Engineer: How does an antibody grip a surface that mixes charged side chains, hydrophobic patches and backbone polar groups, without wasting the hydrogen bonds they make with water? The target is a bacterial CHC2-type zinc finger domain-containing protein.

Target sequence: MSLYFPAVWLDELRERADIIQVISAYVSLKKRGSKYVGLCPFHNEKTASFTVDADKQLYYCFGCKAGGSVIQFVMDIERMDFQEATKYLAEQFNIPLPKAQTPHPDELKRKSK

Starting antibody Fv: VH: EVQLVQSGAEVKKPGASVKVSCKASGYTFTDSYMHWVRQAPGQGLEWMGRIRIKYGYINYAQKFQGRVTMTRDTSISTAYMELSRLRSDDTAVYYCARFTLDYWGQGTLVTVSS VL: QSVLTQPPSVSEAPRQRVTISCSGSSSDNNLIGLHWYQQLPGKAPKLLIYYNDKRDAGVSDRFSGSKSGTSASLAISGLQSEDEADYYCAALDEYLNAWVFGGGTKLTVL

A model of the two together, with the target as the first chain:
Amino acid sequence: MSLYFPAVWLDELRERADIIQVISAYVSLKKRGSKYVGLCPFHNEKTASFTVDADKQLYYCFGCKAGGSVIQFVMDIERMDFQEATKYLAEQFNIPLPKAQTPHPDELKRKSK
Amino acid sequence: EVQLVQSGAEVKKPGASVKVSCKASGYTFTDSYMHWVRQAPGQGLEWMGRIRIKYGYINYAQKFQGRVTMTRDTSISTAYMELSRLRSDDTAVYYCARFTLDYWGQGTLVTVSS
Amino acid sequence: QSVLTQPPSVSEAPRQRVTISCSGSSSDNNLIGLHWYQQLPGKAPKLLIYYNDKRDAGVSDRFSGSKSGTSASLAISGLQSEDEADYYCAALDEYLNAWVFGGGTKLTVL
């Protein structure tokens, strides 16, 4: 049974689950100006091209173009789907889950459109 | 040099299946994803899904759930997309694209006609 | 239909500048990172811009991207005849874990 995560709640999750804090558990990051850089965990490279923007709370890799929010990072690094990654972050940052709902299929399609 | 070389054009009848291959070279095939995207004649691009090559994890676009199967064979660096129960509106060029859609194969025309 | 809306065509004279818009609805706040692709006739798409404003290696600095809210733009300066192509925006819908393409924009250089 999948949970429905309201957009407002997801915005709060992304705000509280600081991307630098999360990614630092997996990647050795060094501050370079206004960004943090390190070796990409998703492809083999010797030159650091993995970049984390703390202000925008996004990561991106110049080498393999991986990127996204902290949720996408957890999905890729821990091999989780969206539901699993979102619950994982909520637990790590002590964020209560929203009330469980079984959205009508048409309500789920609103987000894809 | 990165290359994604796809199998040749196919002509199919409605109700049949098609399996398109995409052979990768010039990079570590097991890094990240392979995506499949199609384009009907005169139309735009339509994302079909992706497979995480190393682990085999898959995300299908909802429209294709139940009809598409994405696989890979890491021993020959090849990804596959199979589409079943073909209809005439499945006529399209089918592309593979690696990672986060940064490099694309040449495309495979699949024509579905009675 | 596509979640991302692009004008079906744009045109501009050689050496001028053109912008191509890409917009999501206000309900599509789950869209992350905007990519731009060039597709020449009969060819596969080629990545130009990734994550809003990052140019792919080897892409001319005549191409630039920007995003504000749910609205994004690809700008092409110093237009050349070889820039005639279809241009697509794309973004990741994080909630559905699925990529979405815009409907495409045909650029004509007059």
């Amino acid at each position: 049974m999948s949970l429905y995560f309201p957009a407002v709640w997801l915005d709060e999750l992304r705000e509280r689950a600081d991307i630098i804090q999360v990614i630092s558990a997996y990647v050795s990051l060094k501050k370079r100006g206004s960004k943090y850089v390190g070796l990409c965990p998703f492809h083999n490279e010797k030159t650091a091209s993995f970049t984390v923007d703390a202000d925008k709370q996004l990561y991106y890799c110049f080498g393999c173009k991986a990127g996204g929010s902290v949720i996408q990072f957890v999905m890729d690094i821990e091999r989780m789907d969206f539901q699993e990654a979102t619950k994982y972050l909520a637990e790590q940052f002590n964020i209560p889950l929203p009330k469980a709902q079984t959205p009508h299929p048409d309500e789920l399609k609103r987000k894809s459109k | 040099e990165v290359q994604l070389v796809q199998s040749g054009a196919e002509v199919k009848k409605p109700g049949a299946s098609v399996k398109v291959s995409c052979k990768a070279s010039g990079y570590t095939f097991t890094d990240s994803y392979m995506h499949w995207v199609r384009q009907a004649p005169g139309q735009g691009l339509e994302w079909m899904g992706r497979i995480r090559i190393k682990y085999g994890y898959i995300n299908y676009a909802q429209k294709f759930q139940g009809r598409v199967t994405m696989t890979r064979d890491t021993s020959i660096s090849t990804a596959y997309m199979e589409l079943s129960r073909l209809r005439s509106d499945d006529t399209a060029v089918y592309y593979c694209a690696r990672f986060t859609l940064d490099y694309w194969g040449q495309g495979t025309l699949v024509t579905v006609s009675s | 239909q596509s979640v991302l809306t692009q004008p079906p065509s744009v045109s501009e004279a050689p050496r001028q500048r053109v912008t191509i818009s890409c917009s999501g609805s206000s309900s599509d706040n789950n869209l992350i990172g905007l990519h731009w692709y060039q597709q020449l006739p009969g060819k596969a798409p080629k990545l130009l811009i990734y994550y809003n404003d990052k140019r792919d290696a080897g892409v001319s600095d005549r191409f630039s991207g920007s995003k504000s809210g749910t609205s994004a733009s690809l700008a092409i300066s110093g237009l050349q005849s070889e820039d005639e192509a279809d241009y697509y925006c794309a973004a990741l819908d994080e909630y559905l874990n699925a990529w979405v393409f815009g409907g495409g924009t045909k650029l004509t250089v007059l």

Analyst: Every structure and binding outcome here is computed, not measured. H: and L: mark the antibody's heavy and light chains, numbered sequentially, and unprefixed residues are the target's. The template is the best design so far, on which each variant is built.

Engineer: Do H:Phe99Tyr and L:Tyr51Ser together disrupt association with the target?

Analyst: Yes, predicted association suffers, and no reliable pose emerges. In the template, H:Phe99 in CDR-H3 rests on Cys64, while L:Tyr51 in CDR-L2 covers Tyr60, Ala66 and Gly67 and hydrogen-bonds to the Gly67 backbone. Serine is probably too short to do that, but either edit could be responsible.

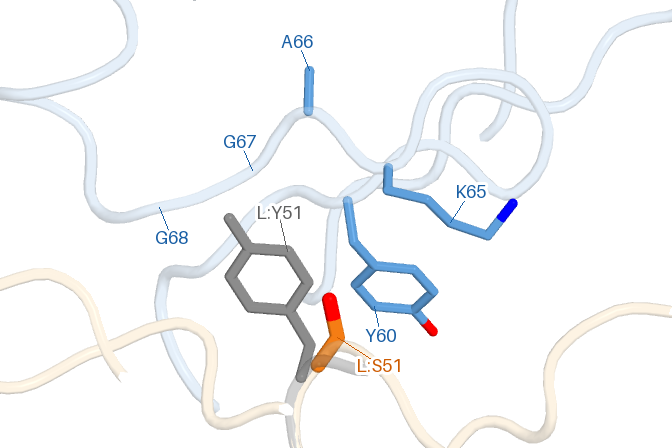
L:Tyr51Ser overlaid on the template's pose near Tyr60, Ala66 and Gly67, with the old side chain gray, the new one orange and target residues blue. Only one of the repeated predictions is pictured each time, with dashes for its possible hydrogen bonds; the discussion ignores those that don't recur across predictions.

Engineer: Does L:Tyr51Arg alone weaken binding?

Analyst: Yes, it is predicted to, and the pose is again uncertain. Arginine has length and hydrogen-bond donors, so the inference is that this patch of small residues prefers tyrosine's flat ring and hydroxyl.

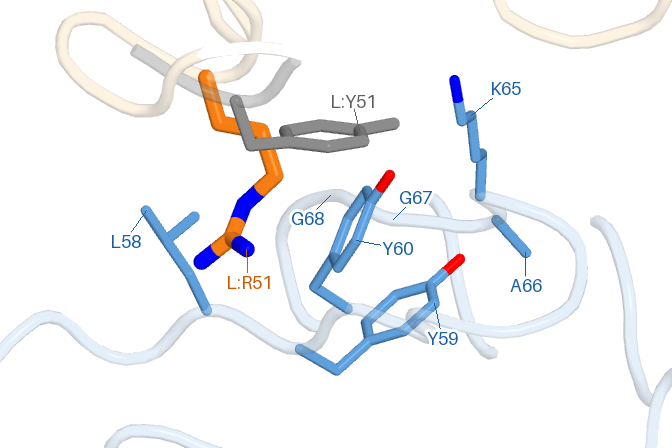
L:Tyr51Arg beside Tyr60, Ala66 and Gly67.

Engineer: True or false: the variant with L:Tyr50Ala and L:Asp56Glu binds less tightly than the template.

Analyst: True in the prediction, which yields no dependable pose. The framework residue L:Tyr50 lies against Phe62 and Lys65, and L:Asp56 forms a salt bridge with Lys65. Glutamate preserves the charge whereas alanine discards the ring, making alanine the likelier cause.

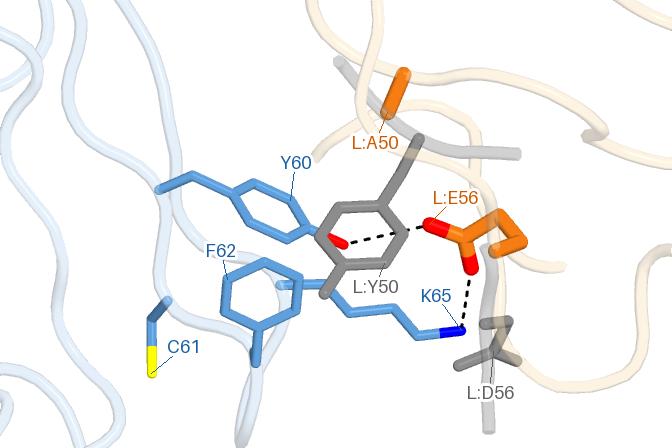
L:Tyr50Ala and L:Asp56Glu near Phe62 and Lys65.

Engineer: In which direction does L:Ile32Glu push binding?

Analyst: Downward, as modelled, with no clear placement on the target. L:Ile32 in CDR-L1 sits against Gly68. A carboxylate there would probably shed water without gaining a compensating charge.

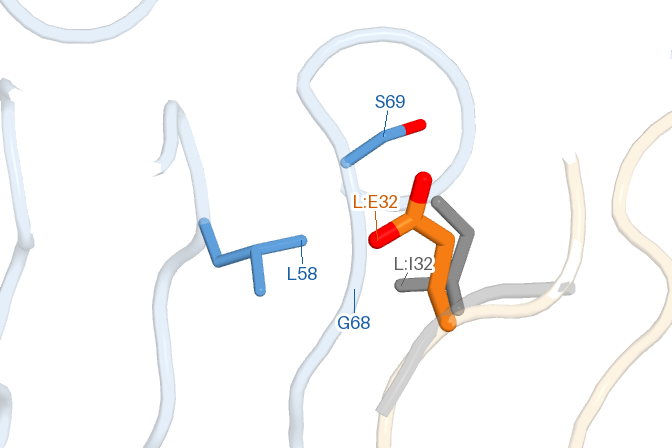
L:Ile32Glu near Leu58, Gly68 and Ser69.

Engineer: If L:Tyr95Trp were the only difference from the template, would binding remain the same?

Analyst: No, it is expected to decrease. L:Tyr95 in CDR-L3 touches Phe5, Leu10 and Phe82. Those hydrophobic neighbours might seem to suit tryptophan, but without a trustworthy pose the reason stays unclear.

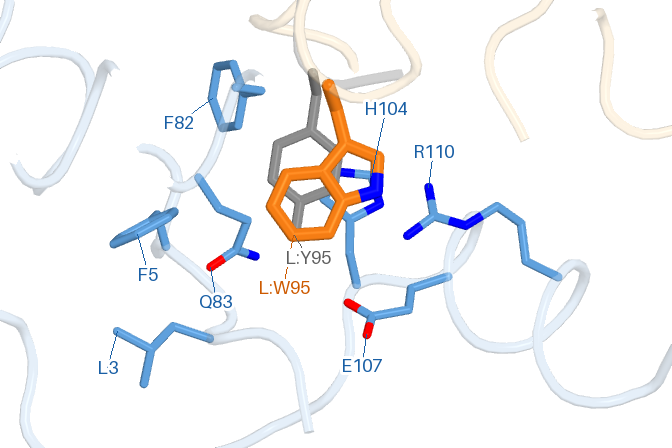
L:Tyr95Trp near Phe5, Phe82 and His104.

Engineer: Does H:Gly56Val disrupt association?

Analyst: No, predicted association is strongly promoted, and this variant becomes the template. Neither residue at this CDR-H2 position makes steady contact with the target. Elsewhere, H:Arg50 gains a salt bridge with Asp76, H:Asp31 packs against Asn44, and H:Ser32 forms a backbone hydrogen bond with Phe42. Valine may act indirectly by restricting the loop's shape.

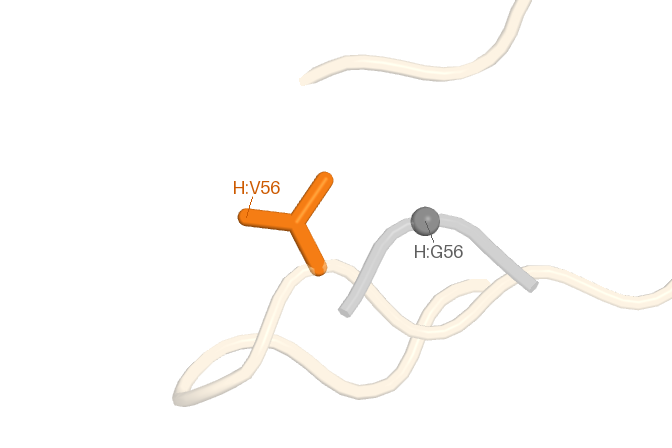
H:Gly56Val, with no target residue close enough to draw.

Engineer: Do H:Asp31His and L:Glu94Tyr weaken binding?

Analyst: Yes, the predicted loss is large and leaves no credible pose. H:Asp31 in CDR-H1 touches His43 and hydrogen-bonds to the Asn44 backbone. L:Glu94 in CDR-L3 pairs with Arg14 and hydrogen-bonds to Ser69. Swapping both acids for rings probably breaks these polar links, though their shares cannot be separated.

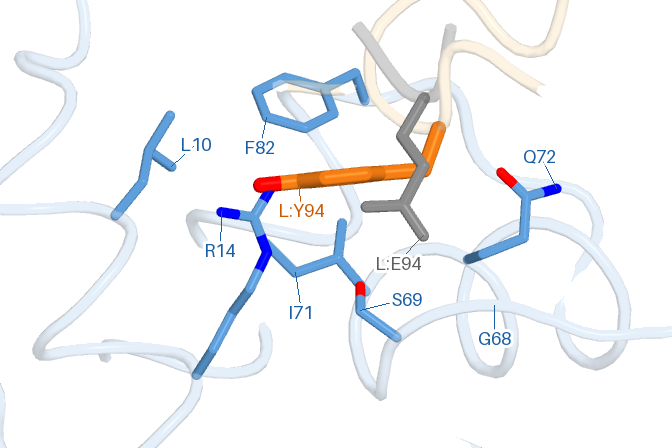
L:Glu94Tyr overlaid on the template's pose near Arg14, Ser69 and Gln72.

Engineer: True or false: the variant with H:Tyr55Asp and L:Tyr95Arg binds less tightly than the template.

Analyst: False; it is predicted to bind much more tightly, and both edits carry forward. H:Tyr55 in CDR-H2 only packs against Arg79, whereas aspartate adds a salt bridge and a backbone hydrogen bond. L:Arg95 keeps the Phe82 contact but loses those that tyrosine makes with His104 and Glu107 in the template. H:Tyr57 and L:Asn97 also gain hydrogen bonds, to the Met75 backbone and Gln72 respectively. The new charge pair is a plausible explanation, but neither edit is tested alone.

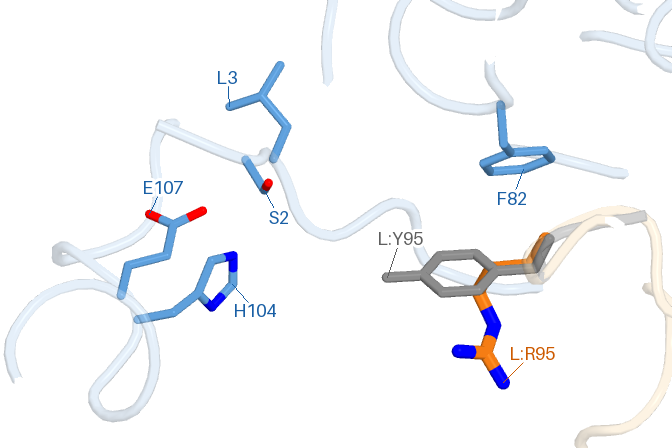
L:Tyr95Arg near Phe82, His104 and Glu107.

Engineer: In which direction do H:Thr100Ser and L:Asp56Glu push binding?

Analyst: Upward in the prediction, so both join the template. H:Thr100 in CDR-H3 hydrogen-bonds to the backbone of Cys64, Lys65 and Ala66. Serine still bonds to Cys64 and Lys65, and L:Glu56 retains the Lys65 salt bridge. These contacts do not explain the gain, but glutamate's acceptance here adds suspicion to L:Tyr50Ala in the earlier pair.

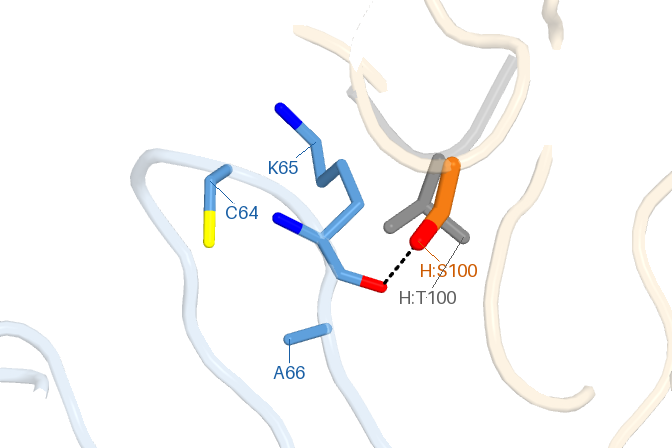
H:Thr100Ser beside Cys64, Lys65 and Ala66.

Engineer: If L:Asp93Gly and L:Arg95Trp were the only differences, would binding remain the same?

Analyst: No, computed binding decreases. Tryptophan adds contact with Phe5 and removes a positive charge close to Arg110 and Lys111. However, glycine forfeits the CDR-L3 salt bridge from L:Asp93 to Arg110, and L:Asn29 loses its hydrogen bonds to Ala7 and Asp11. The polar losses may outweigh the extra packing.

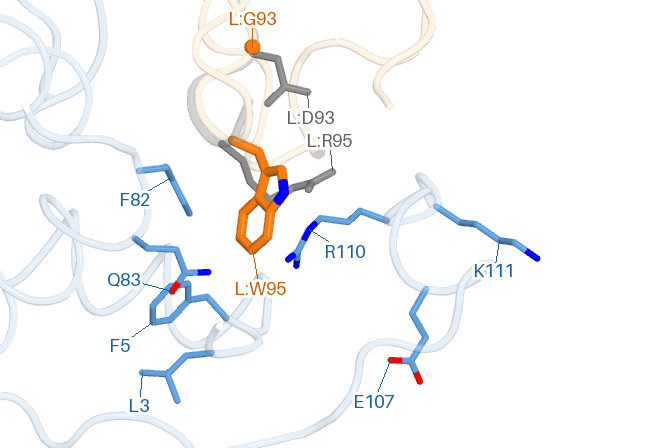
L:Asp93Gly and L:Arg95Trp near Phe5, Phe82 and Arg110.

Engineer: Does H:Asp102Ser disrupt association?

Analyst: Yes, severely in the model, and the pose becomes unreliable. H:Asp102 in CDR-H3 packs against Lys65 and forms a salt bridge with it. Neutral serine cannot supply that charge, and the remaining acid, L:Glu56, apparently does not suffice.

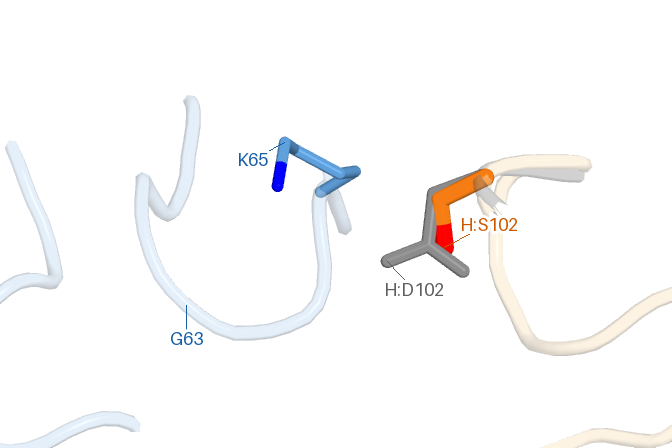
H:Asp102Ser overlaid on the template's pose near Gly63 and Lys65.

Engineer: Does H:Tyr33Phe weaken binding?

Analyst: No, predicted binding looks about the same, and the template stays. Removing this CDR-H1 hydroxyl costs a hydrogen bond to Asp76, which phenylalanine only grazes. The bond seems dispensable, perhaps because H:Arg50 also engages Asp76.

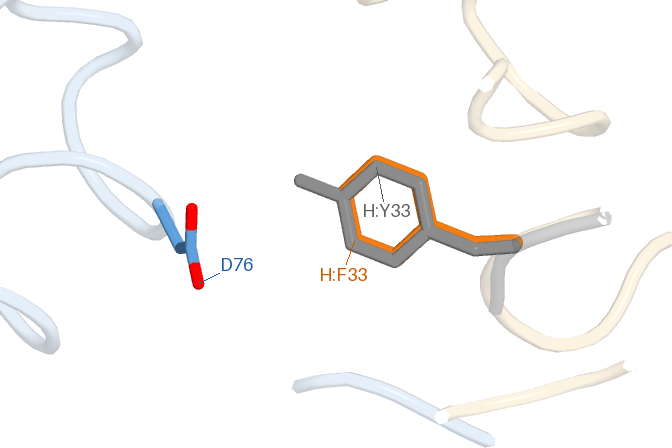
H:Tyr33Phe beside Asp76.

Engineer: True or false: the variant with L:Leu92Ile and L:Asn97Gln binds less tightly than the template.

Analyst: True, according to the prediction. Both CDR-L3 positions loosen their hold on Gln72. Isoleucine hardly reaches it where leucine packs against it, and glutamine trades asparagine's hydrogen bond for contact with Met75. Even conservative changes in branching or length seem able to spoil this fit.

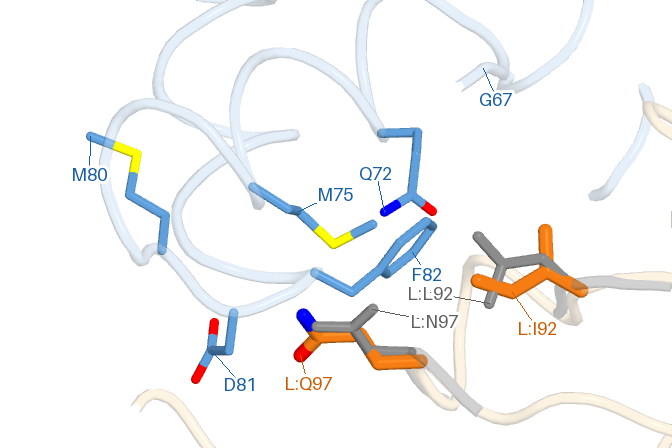
L:Leu92Ile and L:Asn97Gln near Gln72 and Met75.

Engineer: In which direction do H:Val56Trp and L:Leu92Tyr push binding?

Analyst: Downward, as computed. Tryptophan only brushes Arg79, as valine does in this template, and tyrosine rests on Gln72 like leucine. Meanwhile, L:Asn29 loses its bonds to Ala7 and Asp11. The added bulk may shift the fit, though neither edit can be singled out.

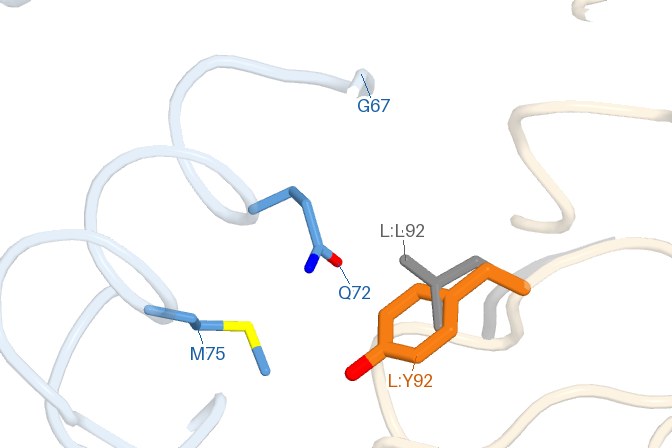
L:Leu92Tyr near Gly67, Gln72 and Met75.

Engineer: If H:Ser100Ile were the only difference, would binding remain the same?

Analyst: No, it is predicted to fall sharply. Isoleucine still touches Lys65, but the hydrogen bonds to the Cys64 and Lys65 backbone disappear, and L:Tyr50 loses contact with Phe62. Since threonine and serine both bond here, the site appears to need a small side chain with a hydroxyl.

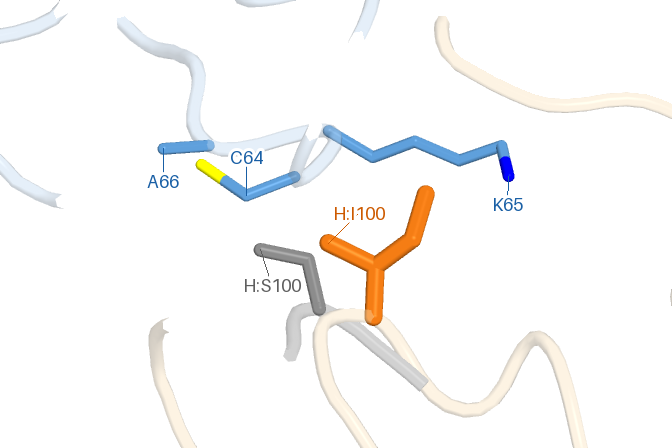
H:Ser100Ile beside Cys64, Lys65 and Ala66.

Engineer: Which design comes out best overall?

Analyst: The one carrying H:Tyr55Asp, H:Gly56Val, H:Thr100Ser, L:Asp56Glu and L:Tyr95Arg. Its interface is confidently modelled, and its predicted binding is far better than the starting design's.

Final sequences: VH: EVQLVQSGAEVKKPGASVKVSCKASGYTFTDSYMHWVRQAPGQGLEWMGRIRIKDVYINYAQKFQGRVTMTRDTSISTAYMELSRLRSDDTAVYYCARFSLDYWGQGTLVTVSS VL: QSVLTQPPSVSEAPRQRVTISCSGSSSDNNLIGLHWYQQLPGKAPKLLIYYNDKREAGVSDRFSGSKSGTSASLAISGLQSEDEADYYCAALDERLNAWVFGGGTKLTVL

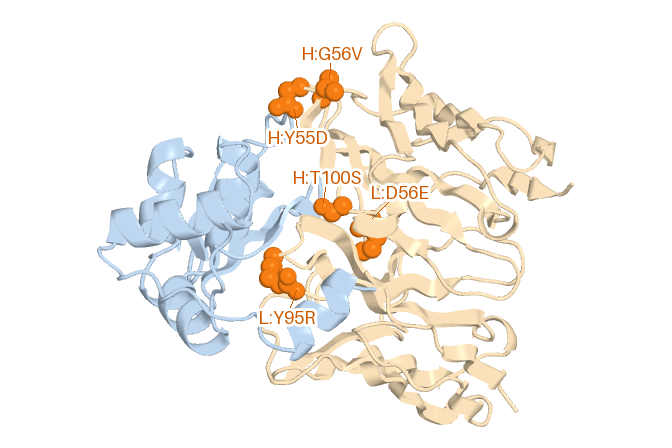
The whole final complex, with the target pale blue, the binder pale orange and side chains that differ from the start shown as orange spheres.

Engineer: What does this target want from a binder?

Analyst: The predictions favor acids facing its basic residues. The clearest case is H:Asp102 at Lys65, accompanied by L:Glu56. H:Asp55 at Arg79, L:Glu94 at Arg14 and L:Asp93 at Arg110 fit the pattern, though their evidence comes from paired edits.

Along the stretch from Tyr60 to Gly68, they favor a small hydroxyl residue at H:100, tyrosine at L:51 and probably L:50, and hydrophobic L:Ile32. L:Leu92 and L:Asn97 appear to suit Gln72, and valine is preferred over glycine at H:56, apparently for loop shape. The hydroxyl of H:Tyr33 looks optional.

They argue against removing those acids, putting charge at L:32 or L:51, or placing a bulky hydrophobe at H:100. Larger rings are no shortcut either: both variants with tryptophan at L:95 have weaker predicted binding than their templates.